The starting design is a 93-residue helical minibinder that sits against an acyl carrier protein from Myxococcota, mainly through its third and fourth helices.

Target: MTMTPAQARQRVAEALARVAPEIDLADVEDDVDLREELDIDSMDFRRFVIELCQALAVDIPEADYGRLATLGGAIEYVRERVASA

Starting binder: SSKEKEEIVNEFEKIFGDDPKIQELKKLLIERLNAIDSGKFFADVREALEYARKTLEKVKKKTLSPEEIRKRKIRIAQNAIRDIKWLLEDYQN

The predicted pose of the binder on its target:
């Protein structure tokens, strides 16, 4: 398989750290909403998506942004998107 | 092999210690290692543990109380065990 859950977690964590380095991802549950619970504003969230697109060499349609709302959702999405690329 | 499984369990304990919550997670790890005998699976598990170890090292460098470090250590272990569950499902599917 192309990307393990741990590899996907690492990629998501790295992308998020680039836009919100003050967030301690070791203290974040997979189902916590990044924008509402962690005060990641719309601009930083958009930058997070751009970082993921660049790191993974994929395009993430705006229609899919809802799946990236949580850490766990982002991990699943990344695994699916890399597998289909 | 039994040696690979033992090495992985020892690595987990070395990273996370022997807190009761860690012992519960270790039981889950052992169950999942016993579910399949695949060198590729074991290698992927070790990679997941290496990421967990690196994450914990970053936490230890922060100015945090011992109790705050303990909470984060347990969370990192929980995430690693969840990732290993997903990984096992991929191998069995």
């Amino acid at each position: 398989m192309t990307m393990t859950p741990a590899q996907a977690r690492q990629r998501v964590a790295e992308a998020l750290a680039r836009v919100a380095p003050e967030i301690d991802l070791a203290d974040v549950e997979d189902d916590v909403d990044l924008r509402e619970e962690l005060d990641i504003d719309s601009m930083d969230f958009r930058r997070f998506v751009i970082e993921l697109c660049q790191a993974l060499a994929v395009d993430i349609p705006e229609a899919d942004y809802g799946r990236l709302a949580t850490l766990g959702g982002a991990i699943e999405y990344v695994r699916e998107r890399v597998a289909s690329a | 092999s039994s040696k690979e499984k033992e090495e992985i369990v020892n690595e987990f304990e070395k990273i996370f210690g022997d807190d009761p919550k860690i012992q519960e997670l270790k039981k889950l790890l052992i169950e999942r290692l016993n579910a399949i005998d695949s060198g590729k699976f074991f290698a992927d598990v070790r990679e997941a543990l290496e990421y967990a170890r690196k994450t914990l090292e970053k936490v230890k460098k922060k100015t945090l109380s011992p109790e705050e470090i303990r909470k984060r250590k347990i969370r990192i272990a929980q995430n690693a065990i969840r990732d290993i569950k997903w990984l096992l499902e991929d191998y069995q599917n």

The binder's Y51, W86 and L87 cover the start of the target's first helix, from T4 to Q10. The binder's K62, R72, R75 and R82 face an acidic stretch from D24 to D30, while its D83 and D90 pair with target arginines. All structures and outcomes here are computed rather than measured, so real binding may differ.

## Trial 1: R72N+R75K

With R72N+R75K, the complex is predicted to form less readily. Binder R72 originally makes salt bridges to target D24 and D27, and R75 to target E29. Asparagine drops the charge and lysine keeps it, so position 72 is the likelier culprit, but the variant cannot be placed reliably.

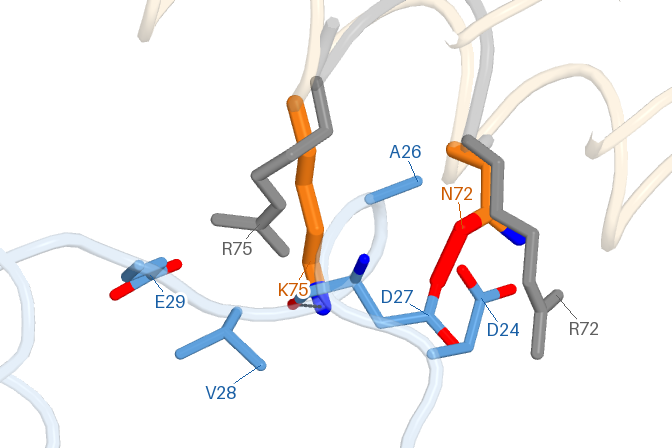
R72N+R75K near target D24, D27 and E29, with old side chains gray, new ones orange and target residues blue. Only one of the repeated predictions is pictured each time, with dashes for its possible hydrogen bonds; the text goes by what most predictions agree on, which may be fewer bonds.

## Trial 2: E47N+K62Y

Predicted binding drops with E47N+K62Y. The swaps replace a hydrogen bond partner of target Q7 and a salt bridge partner of target D24, respectively. Either could matter, and the new pose is too uncertain to say which.

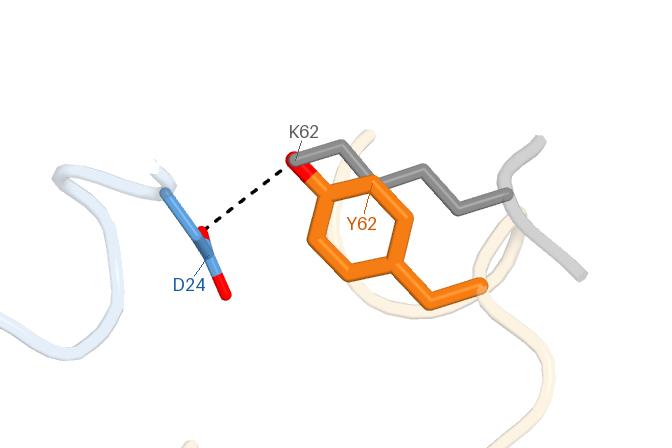
K62Y beside target D24.

## Trial 3: D44A+D90V

As for D44A+D90V, the binder ends up binding far worse in the prediction, with no dependable pose. Its D44 rests against target T4, and its D90 pairs with target R79, a charge valine cannot balance.

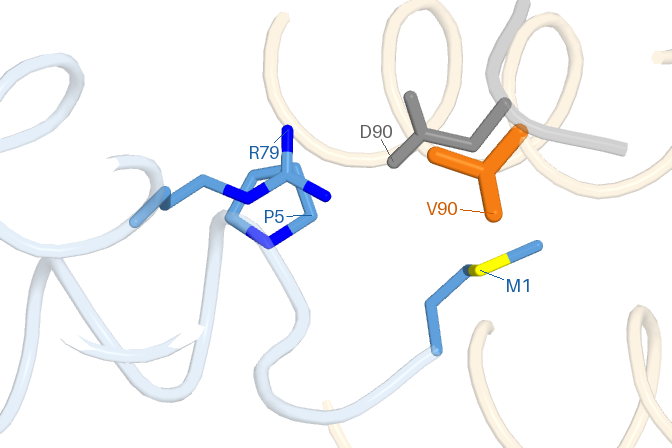
D90V near target P5 and R79, overlaid on the earlier pose.

## Trial 4: D90F

The D90F variant is predicted to perform far worse than the best design so far, and its placement is unclear. This swap isolates position 90: both hydrophobic replacements fit the idea that target R79 needs an acidic partner.

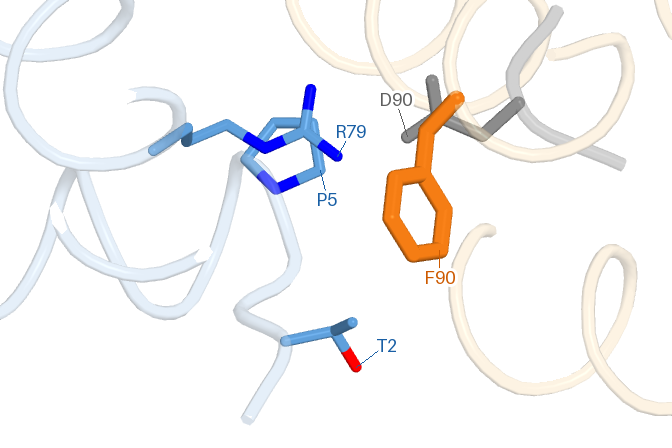
D90F near target T2, P5 and R79.

## Trial 5: I76Y+W86A

After I76Y+W86A, the modelled complex forms much less readily and has no settled arrangement. Binder I76 lies against target A26, where tyrosine may be too large. Meanwhile, alanine gives up the broad ring with which W86 covers target P5, I75 and E76.

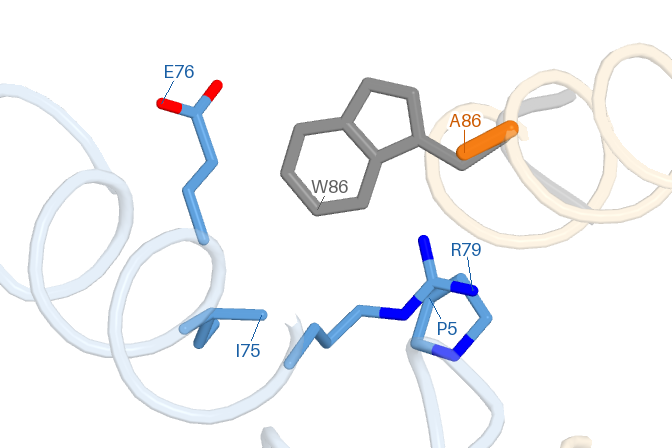
W86A near target P5, I75 and E76, overlaid on the earlier pose.

## Trial 6: Q23E+Y51A

Given Q23E+Y51A, expected binding falls. Binder Q23 has no lasting contact with the target, whereas Y51 leans on target R9 and Q10. Losing that surface is the likelier cause, though the variant's contacts are too uncertain to read.

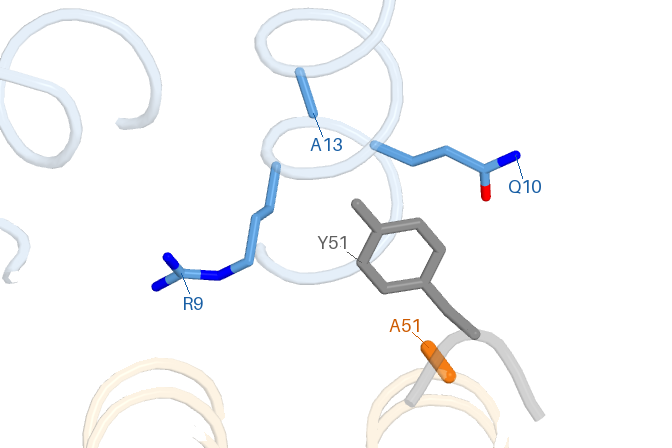
Y51A near target R9, Q10 and A13.

## Trial 7: Y51I

With Y51I, the binder is predicted to bind better. In helix 3, isoleucine trades tyrosine's contact with target R9 for A6 and Q7, keeping Q10. A compact, branched side chain probably fits this helix face better than a ring while offering more surface than alanine. I51 carries forward.

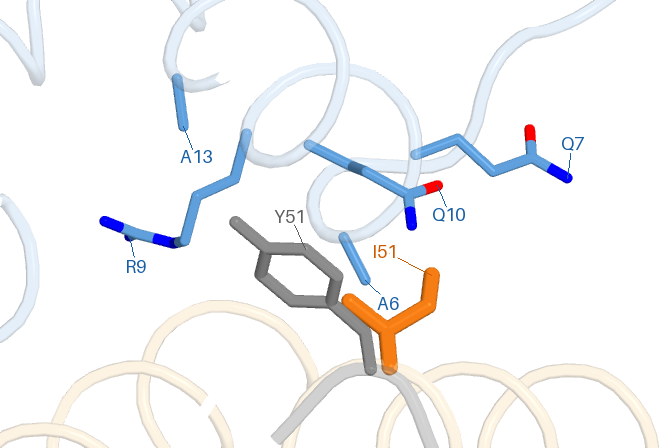
Y51I among target A6, Q7, R9 and Q10.

## Trial 8: I76L+L87Y

The I76L+L87Y variant falls far below the best design so far in predicted binding, with no trustworthy pose. Binder I76 touches target A26, and L87 nestles against target T4 and P5. Leucine is a modest change of shape, so I suspect the bulkier tyrosine.

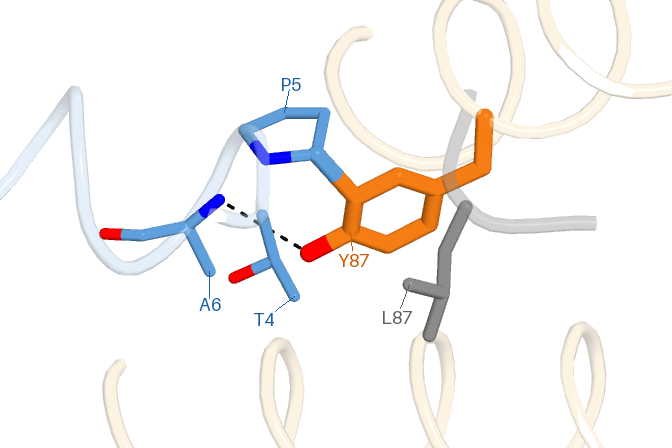
L87Y near target T4, P5 and A6.

## Trial 9: R75N+I76V

With R75N+I76V, the complex is predicted to form much more readily. Binder position 75 exchanges its salt bridge to target E29 for hydrogen bonds to the backbone of target A26 and V28. V76 keeps the A26 contact, binder T55 regains its own, and binder K62 loses its bridge to target D24.

Shorter side chains may let helix 4 settle closer, with asparagine's amide gripping exposed backbone. The credit cannot be divided, and both swaps carry forward.

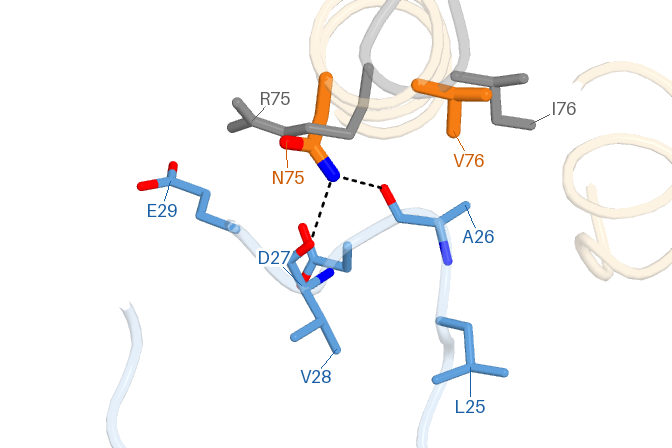
R75N+I76V along target L25 to E29.

## Trial 10: D83N

Computed binding drops sharply with D83N, and the pose becomes uncertain. Binder D83 sits against target P5 and forms a salt bridge with target R9. Asparagine is nearly the same size but neutral, which points to the charge being important.

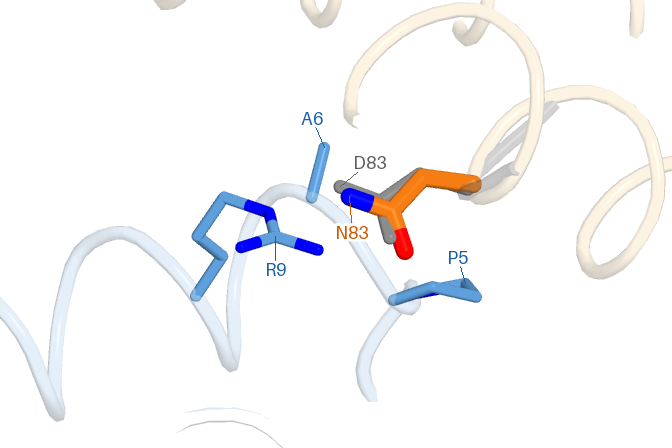
D83N near target P5, A6 and R9, overlaid on the earlier pose.

## Trial 11: R32Y+N79A

As for R32Y+N79A, the binder ends up with better predicted binding. Position 32, in helix 2, makes no regular target contact before or after. Binder N79 presses against target R9, which alanine only grazes. Alanine may relieve crowding or stabilize helix 4, but the contacts don't explain the gain or separate the swaps. Both carry forward.

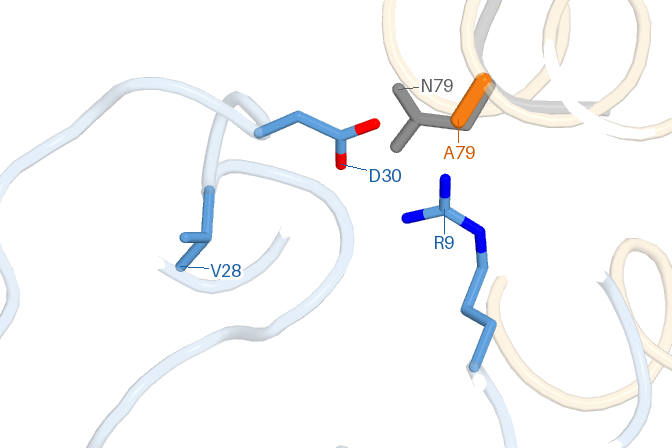
N79A near target R9, V28 and D30.

## Trial 12: L87F

Against the target, L87F is expected to perform far worse than the best design so far. No reliable pose emerges. Phenylalanine keeps leucine's hydrophobicity, so, as with tyrosine, the site by target T4 and P5 probably lacks room for a ring.

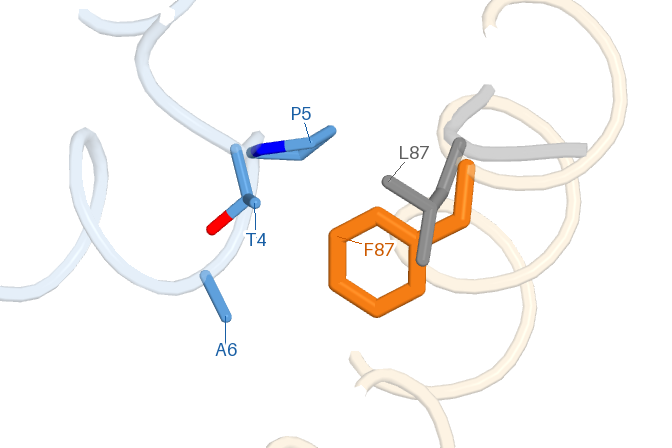
L87F near target T4, P5 and A6.

## Trial 13: N75S+A79G

After N75S+A79G, the modelled complex forms less readily. Binder S75 still hydrogen bonds to target A26's backbone but loses V28 and E29. G79 grazes target R9 much as alanine does, and binder D83 picks up target A6. Serine's shorter reach or glycine's tendency to loosen a helix could be responsible.

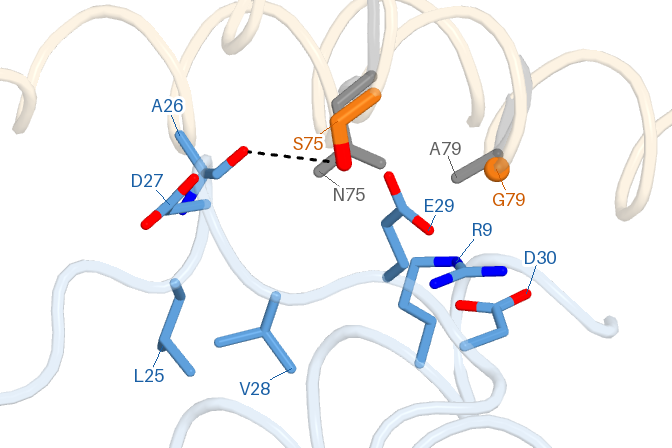
N75S+A79G near target R9, A26, V28 and E29.

## Trial 14: L64A

Predicted binding falls steeply with L64A. This binder loop leucine only brushes target D24, and alanine loses even that. Elsewhere, binder I51 and W86 gain target Q7 and I75, while T55 leaves target A26 and N75 loses its bond to target V28. Perhaps L64 supports the loop between the binding helices, keeping them aligned.

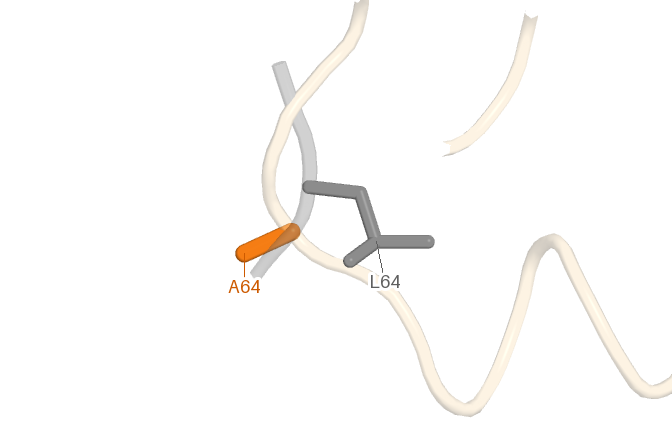
L64A, with the old binder overlaid on the new pose.

## Trial 15: D83E

With D83E, the binder is predicted to bind far worse and cannot be placed with confidence. Glutamate keeps the charge but adds a carbon. Together with D83N, this suggests that the spot by target P5 and R9 needs both aspartate's charge and its length.

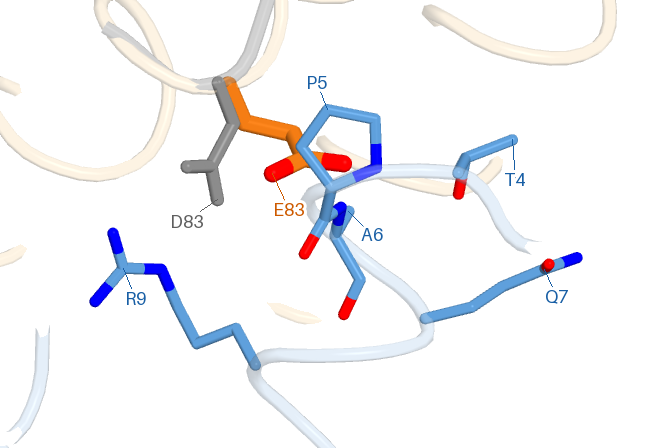
D83E near target P5, A6 and R9, overlaid on the earlier pose.

## Trial 16: K54S+A79D

The K54S+A79D variant is predicted to perform far worse than the best design so far. Binder position 54 loses a faint contact with target Q10. D79 gains a salt bridge to target R9 but sits near target D30's negative charge.

Binder K62 regains target D24, and the contacts shift as with L64A, including the losses at target A26 and V28. Repulsion may be displacing the binder, though K54S could contribute.

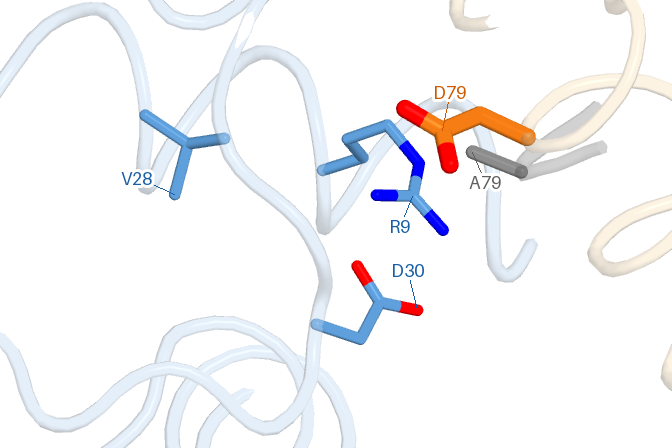
A79D near target R9, V28 and D30.

## Trial 17: K54M

With K54M, the complex is expected to form about as readily. Lysine and methionine both just skim target Q10, so the charge at this binder position seems to matter little. K54 stays.

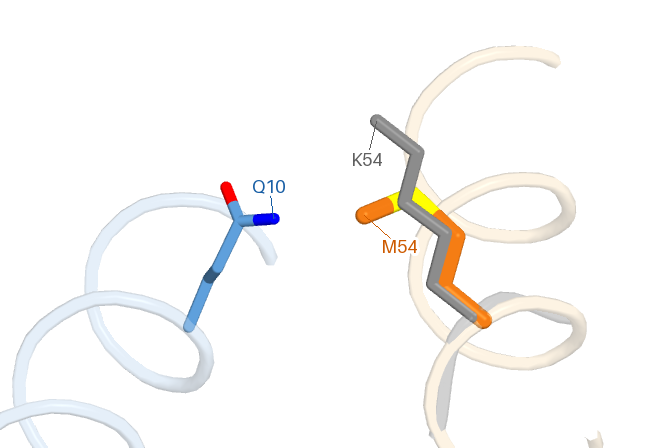
K54M beside target Q10.

## Trial 18: I51Y+L87A

Given I51Y+L87A, computed binding drops greatly and the pose is unresolved. Tyrosine replaces the isoleucine fitted against target A6 and Q10, undoing an earlier gain. Alanine probably also leaves a gap where binder L87 meets target T4 and P5.

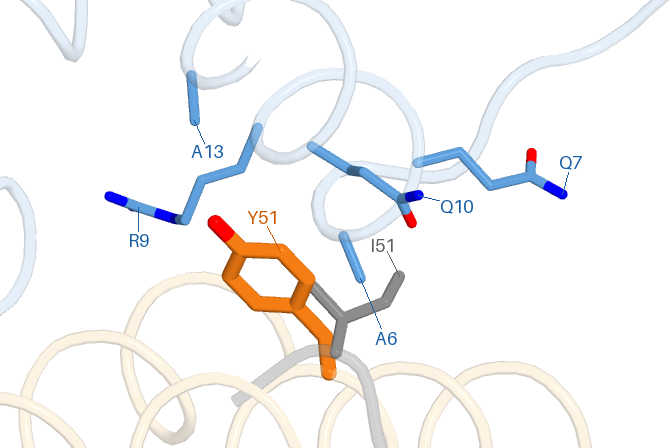
I51Y near target A6, Q7, R9 and Q10.

## What this target wants

The best design overall comes from trial 11 and carries R32Y+Y51I+R75N+I76V+N79A. It is predicted to bind far better than the start, with a confidently modelled interface.

Final binder: SSKEKEEIVNEFEKIFGDDPKIQELKKLLIEYLNAIDSGKFFADVREALEIARKTLEKVKKKTLSPEEIRKRKINVAQAAIRDIKWLLEDYQN

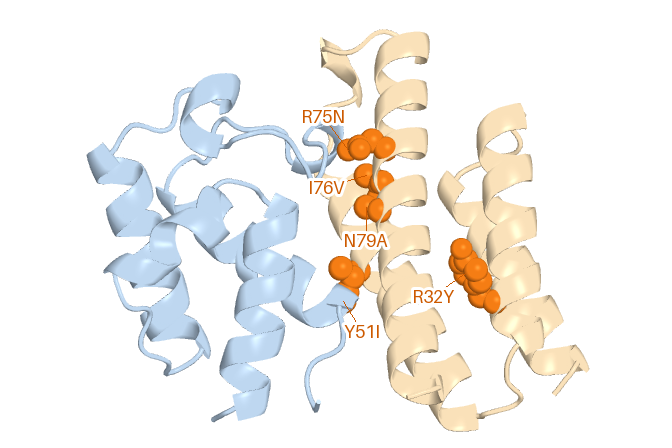
The final complex, with the target pale blue, the binder pale orange and changed side chains as orange spheres.

The predictions favor closely fitted hydrophobic side chains along the target's first helix: binder I51 against A6 and Q10, and L87 against T4 and P5, which W86 also covers. For the target's arginines, they favor D83 facing R9 and D90 facing R79.

Along the target's acidic stretch, the favored design has R72 pairing with D24 and D27, R82 with D30, N75 bonding to the backbone, and a small V76 against A26. Binder L64 appears to matter despite little direct contact. The evidence for binder positions 72, 75, 76, 79 and 86 comes only from paired swaps.

The predictions argue against rings at binder positions 51 and 87, hydrophobic residues at 90, and even conservative changes at 83. At 79, they lean toward alanine over an acid that would sit beside target D30.